# Fitting a minibinder to an HTH Crp-type domain

This site poses a mixed chemical problem: charged side chains lie among hydrophobic patches, strand edges and loops. A binder must cover the greasy parts while compensating any polar groups it strips of water. The target is an HTH Crp-type domain-containing protein, and the binder is a 72-residue miniprotein. Every structure and outcome here comes from computation, with nothing measured.

Target: MDTVPRSPNGFLSSLSASDFELIRPHLRMVDLAADSVLIEADEVLKRAYMPHRGVISLVVKLAKGERVQVAMVGRDSLYGAFTPLVQERVMNNAVVLVPGVASTIELEPLRAAAGQSPTLRTTLIRHGLAVYAQIQQTAGCNAAHTVESRLARYLLHTRDLSGSDKIVLTQEAMAQMIGARRNSVSLVAHTLQQANFIHYSRGHIEITNVDGLIRTACECYATVKSQYARLLHCQEIRG

Starting binder: MSKEEKLIKLESKFEKLLKKWDKNPDDDELVKKVEKFANVLIKYEFKVEYGIDDDNIEDAVDAYLDEYDDDD

Predicted starting complex, target first:
């Protein structure tokens, strides 16, 4: 195989050489372990996360214990884009949905780099706005669309962030993804499997018919993808 | 062996592991092995291409390259 596609992080790969060099000495690599909690709501974020593989889920925890994903961040972007611009407590839990690996950078070096570079500041703002757009769409989607169409949307989004039709994803993670009980997720996943759109095994999902999932998904899958392309000027990451 | 040559050999070994997984999709231990290998491969790729550091990556890479395998 003369080239194996890699999924470098879209935020990092979009930086000019000079902007990248401002942060490169401060980057560290960390594992994203399944179900690990990166930060809880009302805490002060100390570092930003730029996934190379895996997916971070932004989760709202409601008073009766319901956990609802409101956004996913993967190789397309970063978690913590606004932190160097405005020091604030985070408003969500951030949990690893799909295991992988990320670069991290501590707040202070990132803030210093953003202070030196208007282009880096603008890039951070665009990534923050993209996640905001995803959250807005998700609010409408969760109020208006079926569990089945939302599960299809989220599986497709996870596929895009993973770069693979084979995704390490538990039924517990899918339940959080759509804010439904595990038994309800099992029924919908079974329906998609009977249609031969997915093959579900213990701890992972294979998407076997992407076009079938796209037809099942609500329009929000395409809407968010389009908003990201516009805001981030997304390019295929050279592998 | 150069860093780029090590990366190519790691990629080849990873592809063999993925083919094993295709044949045994419900093997939980194989899934864990695939996950750990993928993390090592990504970390090494970033070290080679961008100089992003990970204290233990060289040892892990050498361990994966030392597994019994045919010379390709």

Each round edits the binder's incumbent, the best design so far, and is judged against it.

## Helix 1 and the loops

Round 1 tries p.Glu15Lys, which performs on a par with the incumbent in silico and is set aside. Neither side chain at this helix 1 position touches the target steadily, probably why reversing the charge matters little. Elsewhere, binder Asp54 settles against target Met29.

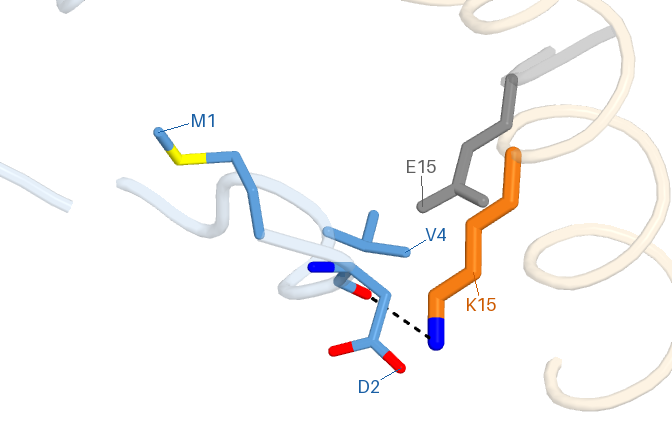
Binder p.Glu15Lys near target Met1, Asp2 and Val4, with the old side chain gray, the new one orange and target residues blue. In every panel, a dashed line is a polar contact in that particular model; only those that persist from model to model count as bonds in the text.

In round 2, p.Asp53Glu is computed to be neutral and is not kept. Aspartate in this loop after helix 2 has no steady partner, and the longer glutamate only grazes target Arg28 and Met29, forming no salt bridge.

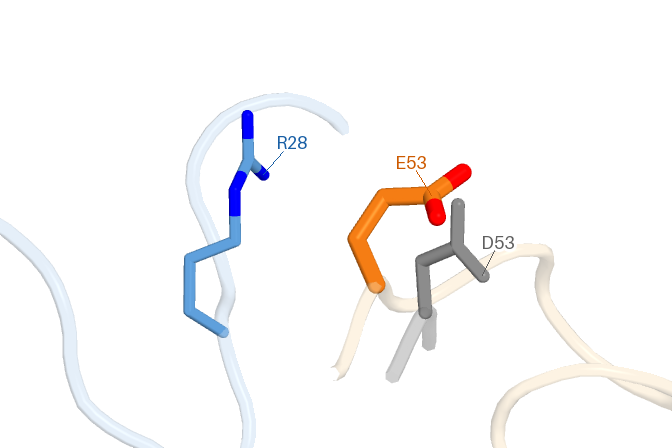
Binder p.Asp53Glu beside target Arg28.

Round 3 combines p.Leu7Glu + p.Glu15Trp + p.Val31His + p.Glu49Asp and underperforms severely in silico, with no reliable pose. Of the original residues, only Val31 in helix 2 even brushes the target, at Val168 and His204. Lost contacts therefore explain little, although charging Leu7 might disturb the binder's own fold.

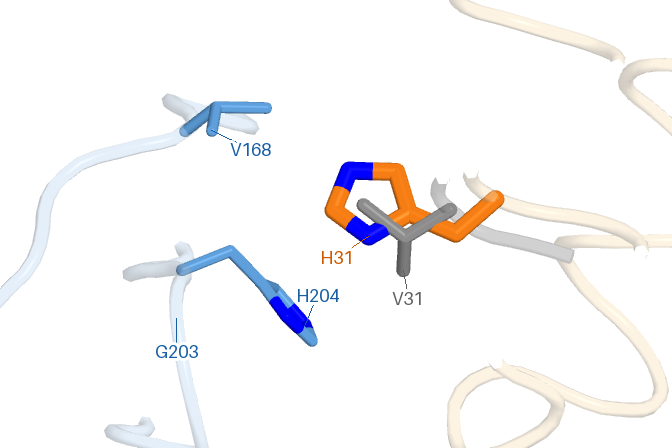
Binder p.Val31His, overlaid on the earlier pose, near target Val168, Gly203 and His204.

Round 4, p.Asp26Leu + p.Tyr50Thr + p.Ile52Phe + p.Asp54Tyr, is computed to be unfavorable and cannot be placed confidently. In the incumbent, Asp26 hydrogen-bonds to target Ser201, while Tyr50 and Ile52 rest on target Phe20 and Leu27. Leucine cannot make that side-chain bond, and the other edits reshape the packing, so blame is hard to assign.

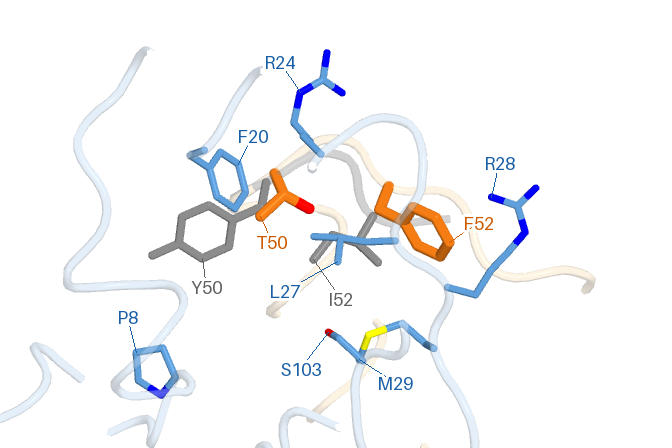
Binder p.Tyr50Thr + p.Ile52Phe, overlaid on the earlier pose, near target Phe20, Arg24 and Leu27.

With p.Leu18Glu + p.Asp54Ala, round 5 outperforms in silico and becomes the incumbent. Glu18 in helix 1 lightly touches target Thr3 and Val4, and Ala54 nestles against target Met29, which aspartate only skimmed. The surrounding loop also engages: Ile52 leans on target Arg28, Asp55 forms a salt bridge with it, and Asp53 pairs backbones with target Met29. Removing a charge beside methionine plausibly lets the loop approach, though neither edit is tested alone.

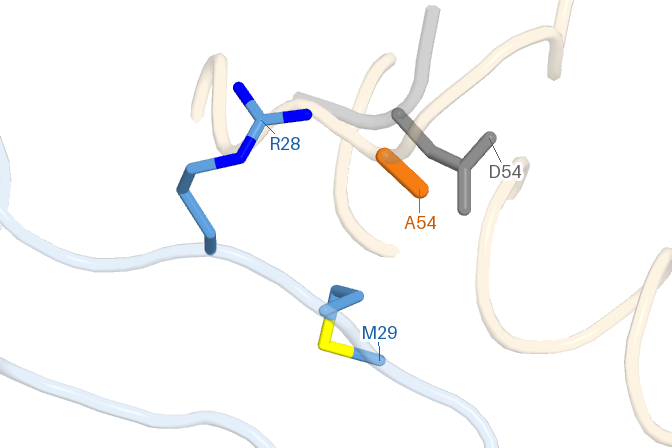
Binder p.Asp54Ala beside target Arg28 and Met29.

Round 6 introduces p.Glu18Trp + p.Pro25Tyr, and the pair underperforms in silico. Trp18 lies against target Thr3. Tyr25, between the helices, keeps the backbone hydrogen bond to target His204 and adds packing there and on target His199. These contacts do not explain the decline; losing proline's rigidity might.

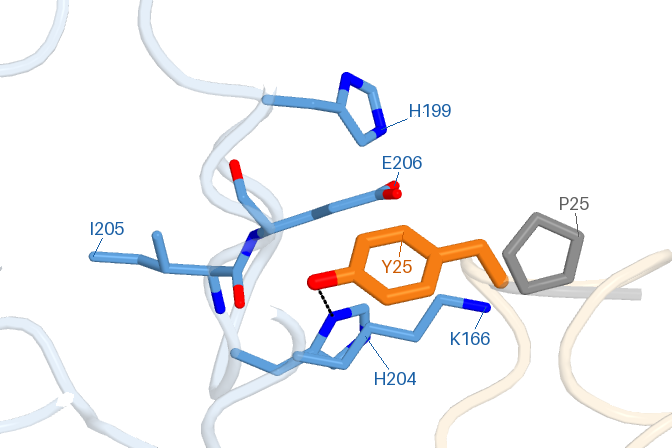
Binder p.Pro25Tyr among target Lys166, His199, His204 and Glu206.

## Helix 2 and the target's strands

In round 7, p.Ile42Asn + p.Phe46Glu is computed to be strongly unfavorable, leaving no trustworthy pose. The incumbent's Ile42 covers target His52, Arg53 and Val101, and Phe46 covers target Pro8, Met29 and His52. An amide and a carboxylate are probably costly to bury on this patch.

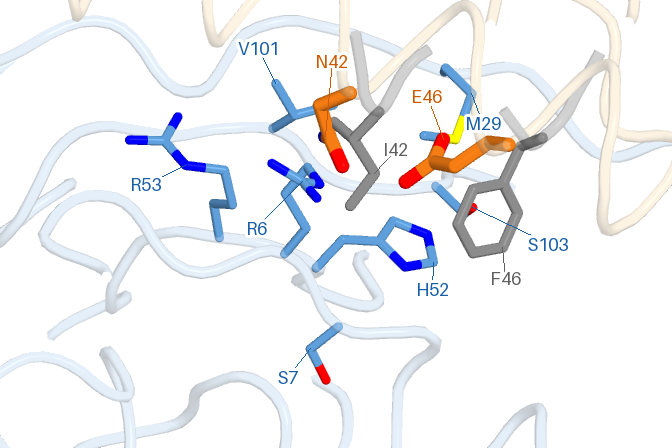
Binder p.Ile42Asn + p.Phe46Glu, overlaid on the earlier pose, near target Met29, His52, Arg53 and Val101.

Round 8 makes the single edit p.Glu35Gln, which outperforms in silico and is carried forward. Both residues just skim target Arg53, Pro99 and Val168, while binder Ile42 newly reaches target Ser7. The contacts offer little explanation, but a neutral amide may be easier to shield from water than a charge without a salt bridge.

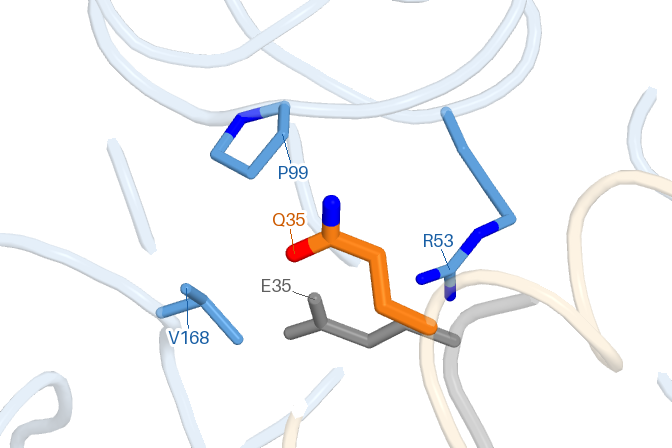
Binder p.Glu35Gln near target Arg53, Pro99 and Val168.

Round 9, p.Glu11Met + p.Pro25Ser + p.Lys43Ser + p.Tyr50Ile, underperforms by a wide margin in silico, and its placement is uncertain. Serine cannot reproduce Lys43's salt bridge to target Asp31 and is short for reaching target Val101. Isoleucine also removes the ring lying on target Phe20. Either loss could matter more than the faint contacts of Glu11 and Pro25.

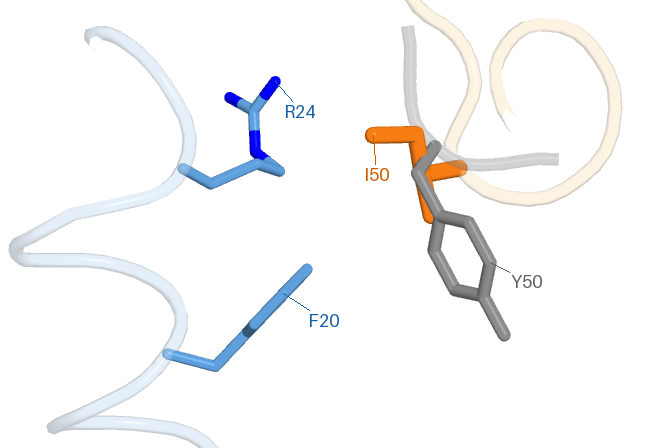
Binder p.Tyr50Ile, overlaid on the earlier pose, near target Phe20 and Arg24.

## The target's N-terminal segment

For round 10, p.Val31Thr + p.Glu45Phe + p.Phe46Tyr + p.Asp53Gln is computed to be favorable, and all four edits enter the incumbent. Tyr46 retains phenylalanine's packing on target Met29 and His52, extends it to target Ser7 and Pro8, and hydrogen-bonds to the backbone of target Pro5 and Ser7. Its hydroxyl seems well suited to a loop with exposed peptide groups.

Gln53 adds backbone pairing with target Leu27 and a hydrogen bond to target Arg28. Thr31 meets target His204, and Phe45 takes over glutamate's place against target Arg6. Binder Phe14 and Leu41 now reach target Thr3 and Val4, although Ile42 leaves target Ser7 and Val101. No single edit can claim the gain.

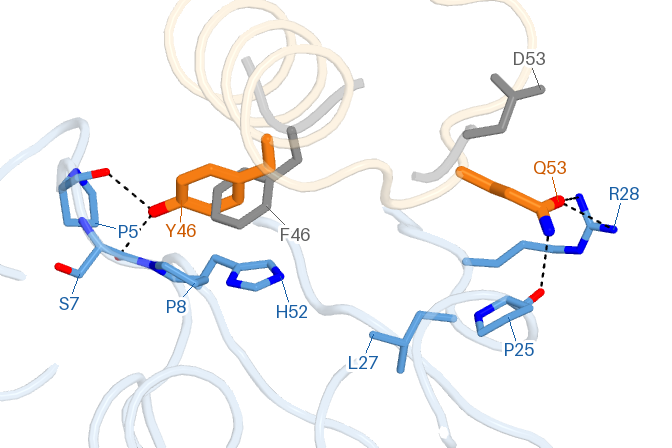
Binder p.Phe46Tyr + p.Asp53Gln with target Pro5, Ser7, Leu27, Arg28 and His52.

Round 11 tests p.Ile42Thr, which ties in silico, so isoleucine stays. Threonine, also branched near the backbone, keeps contact with target Arg53 and trades target Val4 for Val101. Some polarity thus appears tolerable here, suggesting that round 7's result involves asparagine's shape or the accompanying glutamate.

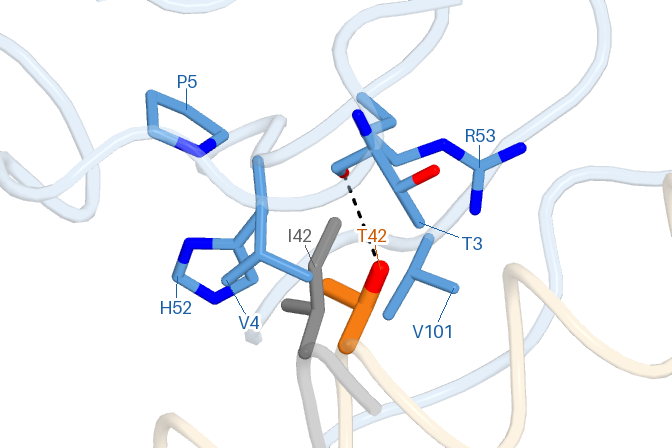
Binder p.Ile42Thr among target Val4, His52, Arg53 and Val101.

Round 12 applies p.Glu18Asp + p.Gln35Phe + p.Leu41Phe + p.Tyr50Gly and is computed to be highly unfavorable, without a dependable pose. The incumbent's Tyr50 now sits on target Pro8 and hydrogen-bonds to the backbone of target Arg6. Glycine offers no side chain and tends to loosen helices. The other edits may disturb contacts with target Thr3, Arg53 and Val4.

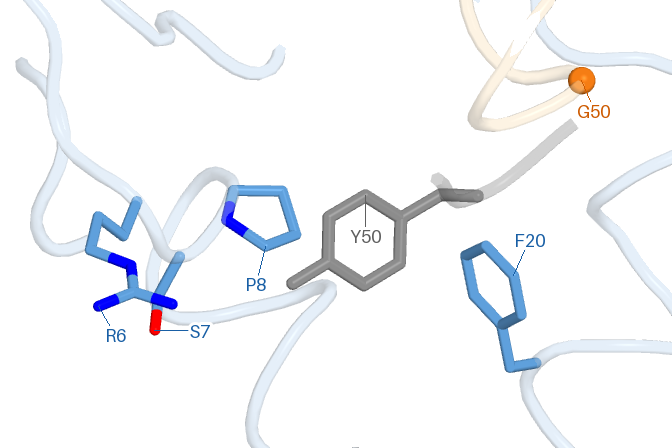
Binder p.Tyr50Gly, overlaid on the earlier pose, near target Arg6, Pro8 and Phe20.

In round 13, p.Glu15Asp + p.Glu18Tyr + p.Asp26Leu + p.Ile42Met underperforms in silico. Met42 spreads across target Val4, Ser7, His52 and Val101, but Glu18's hydrogen bond to target Thr3 and Asp26's to target His199 disappear. Binder Tyr46 also loses target Pro5 and Pro8. Broader packing apparently fails to repay these losses.

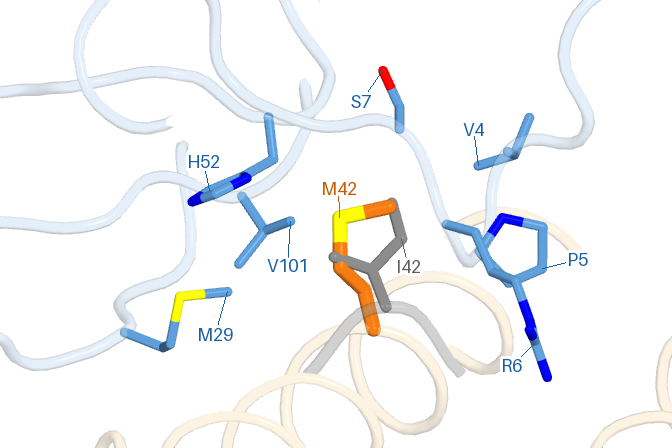
Binder p.Ile42Met among target Val4, Ser7, His52 and Val101.

## The end of helix 2 and its neighbors

Round 14 pairs p.Tyr50Val + p.Gln53Arg, which is computed to be markedly unfavorable. Val50 touches target Phe20 instead of Arg6 and Pro8. Arg53 of the binder keeps backbone pairing with target Met29 but loses target Leu27 and Arg28, possibly through repulsion between the arginines.

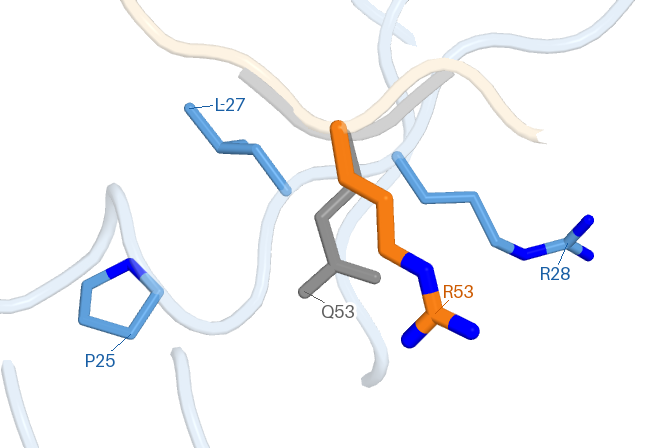
Binder p.Gln53Arg near target Pro25, Leu27 and Arg28.

Round 15, p.Asp27Glu + p.Leu41Gln + p.Tyr46Asn + p.Lys47Glu, heavily underperforms in silico. The pose shifts: Gln41 leaves target Val4, and Asn46 retains only target Met29 from tyrosine's network. Positions 27 and 47 lose merely faint contacts, so the likelier cause is a weakened hold on the target's N-terminal segment.

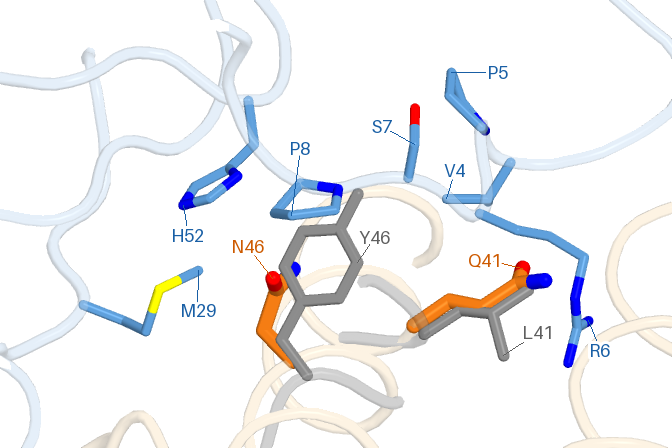
Binder p.Tyr46Asn + p.Leu41Gln near target Val4, Pro5, Ser7, Met29 and His52.

Round 16 brings p.Glu18Asp + p.Asp22Glu + p.Lys43Arg + p.Tyr50Phe and is computed to be sharply unfavorable, with no credible pose. Phenylalanine lacks the hydroxyl available for bonding to target Arg6's backbone. The other edits preserve charge but alter reach toward target Thr3, Lys166 and Asp31. Conservative edits may add up, though their separate costs are unknown.

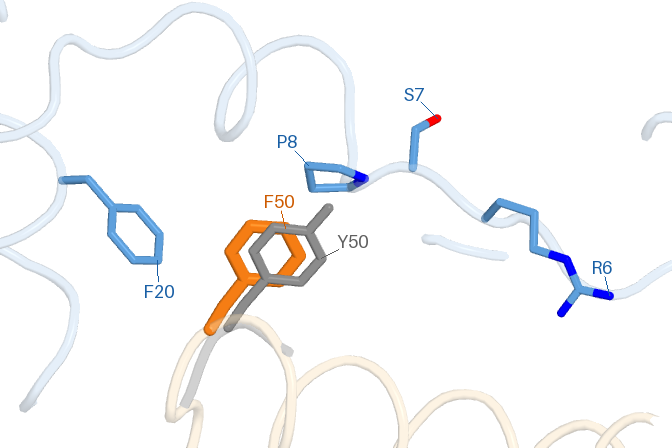
Binder p.Tyr50Phe near target Arg6, Pro8 and Phe20.

## The interface as a whole

The best design is that of round 10, carrying p.Leu18Glu + p.Val31Thr + p.Glu35Gln + p.Glu45Phe + p.Phe46Tyr + p.Asp53Gln + p.Asp54Ala. It far outperforms the start in silico, and its interface is confidently predicted.

Final binder: MSKEEKLIKLESKFEKLEKKWDKNPDDDELTKKVQKFANVLIKYFYKVEYGIQADNIEDAVDAYLDEYDDDD

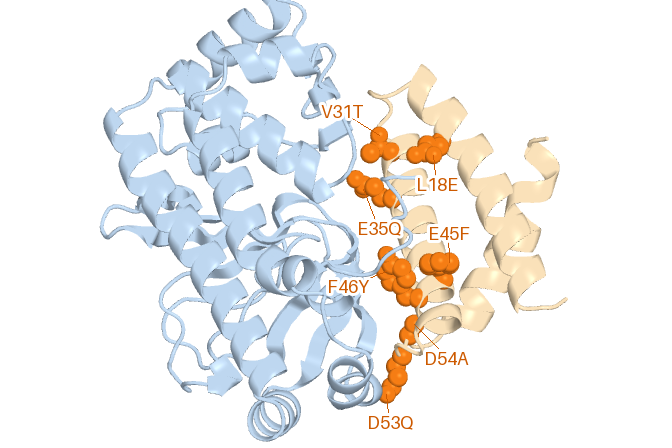
The final complex, with target pale blue, binder pale orange and side chains that differ from the start as orange spheres.

The predictions favor binder tyrosines at 46 and 50, combining ring packing with hydrogen bonds to the target's N-terminal backbone. Leu41 and either isoleucine or threonine at 42 support them, and neutral Gln35 is preferred to glutamate. In the following loop, the favored design uses hydrophobic Ile52, neutral Gln53 and small Ala54 along target Leu27 to Met29. Binder Asp22, Lys43 and Asp55 complement target Lys166, Asp31 and Arg28, while binder Glu18 and Asp26 supply hydrogen bonds.

The predictions discourage replacing Tyr50, putting small or charged residues at 46, placing positive charge beside target Arg28, and trading polar partners for bulk. These cautions come from combined edits, so each is less certain than the isolated results at positions 35 and 42.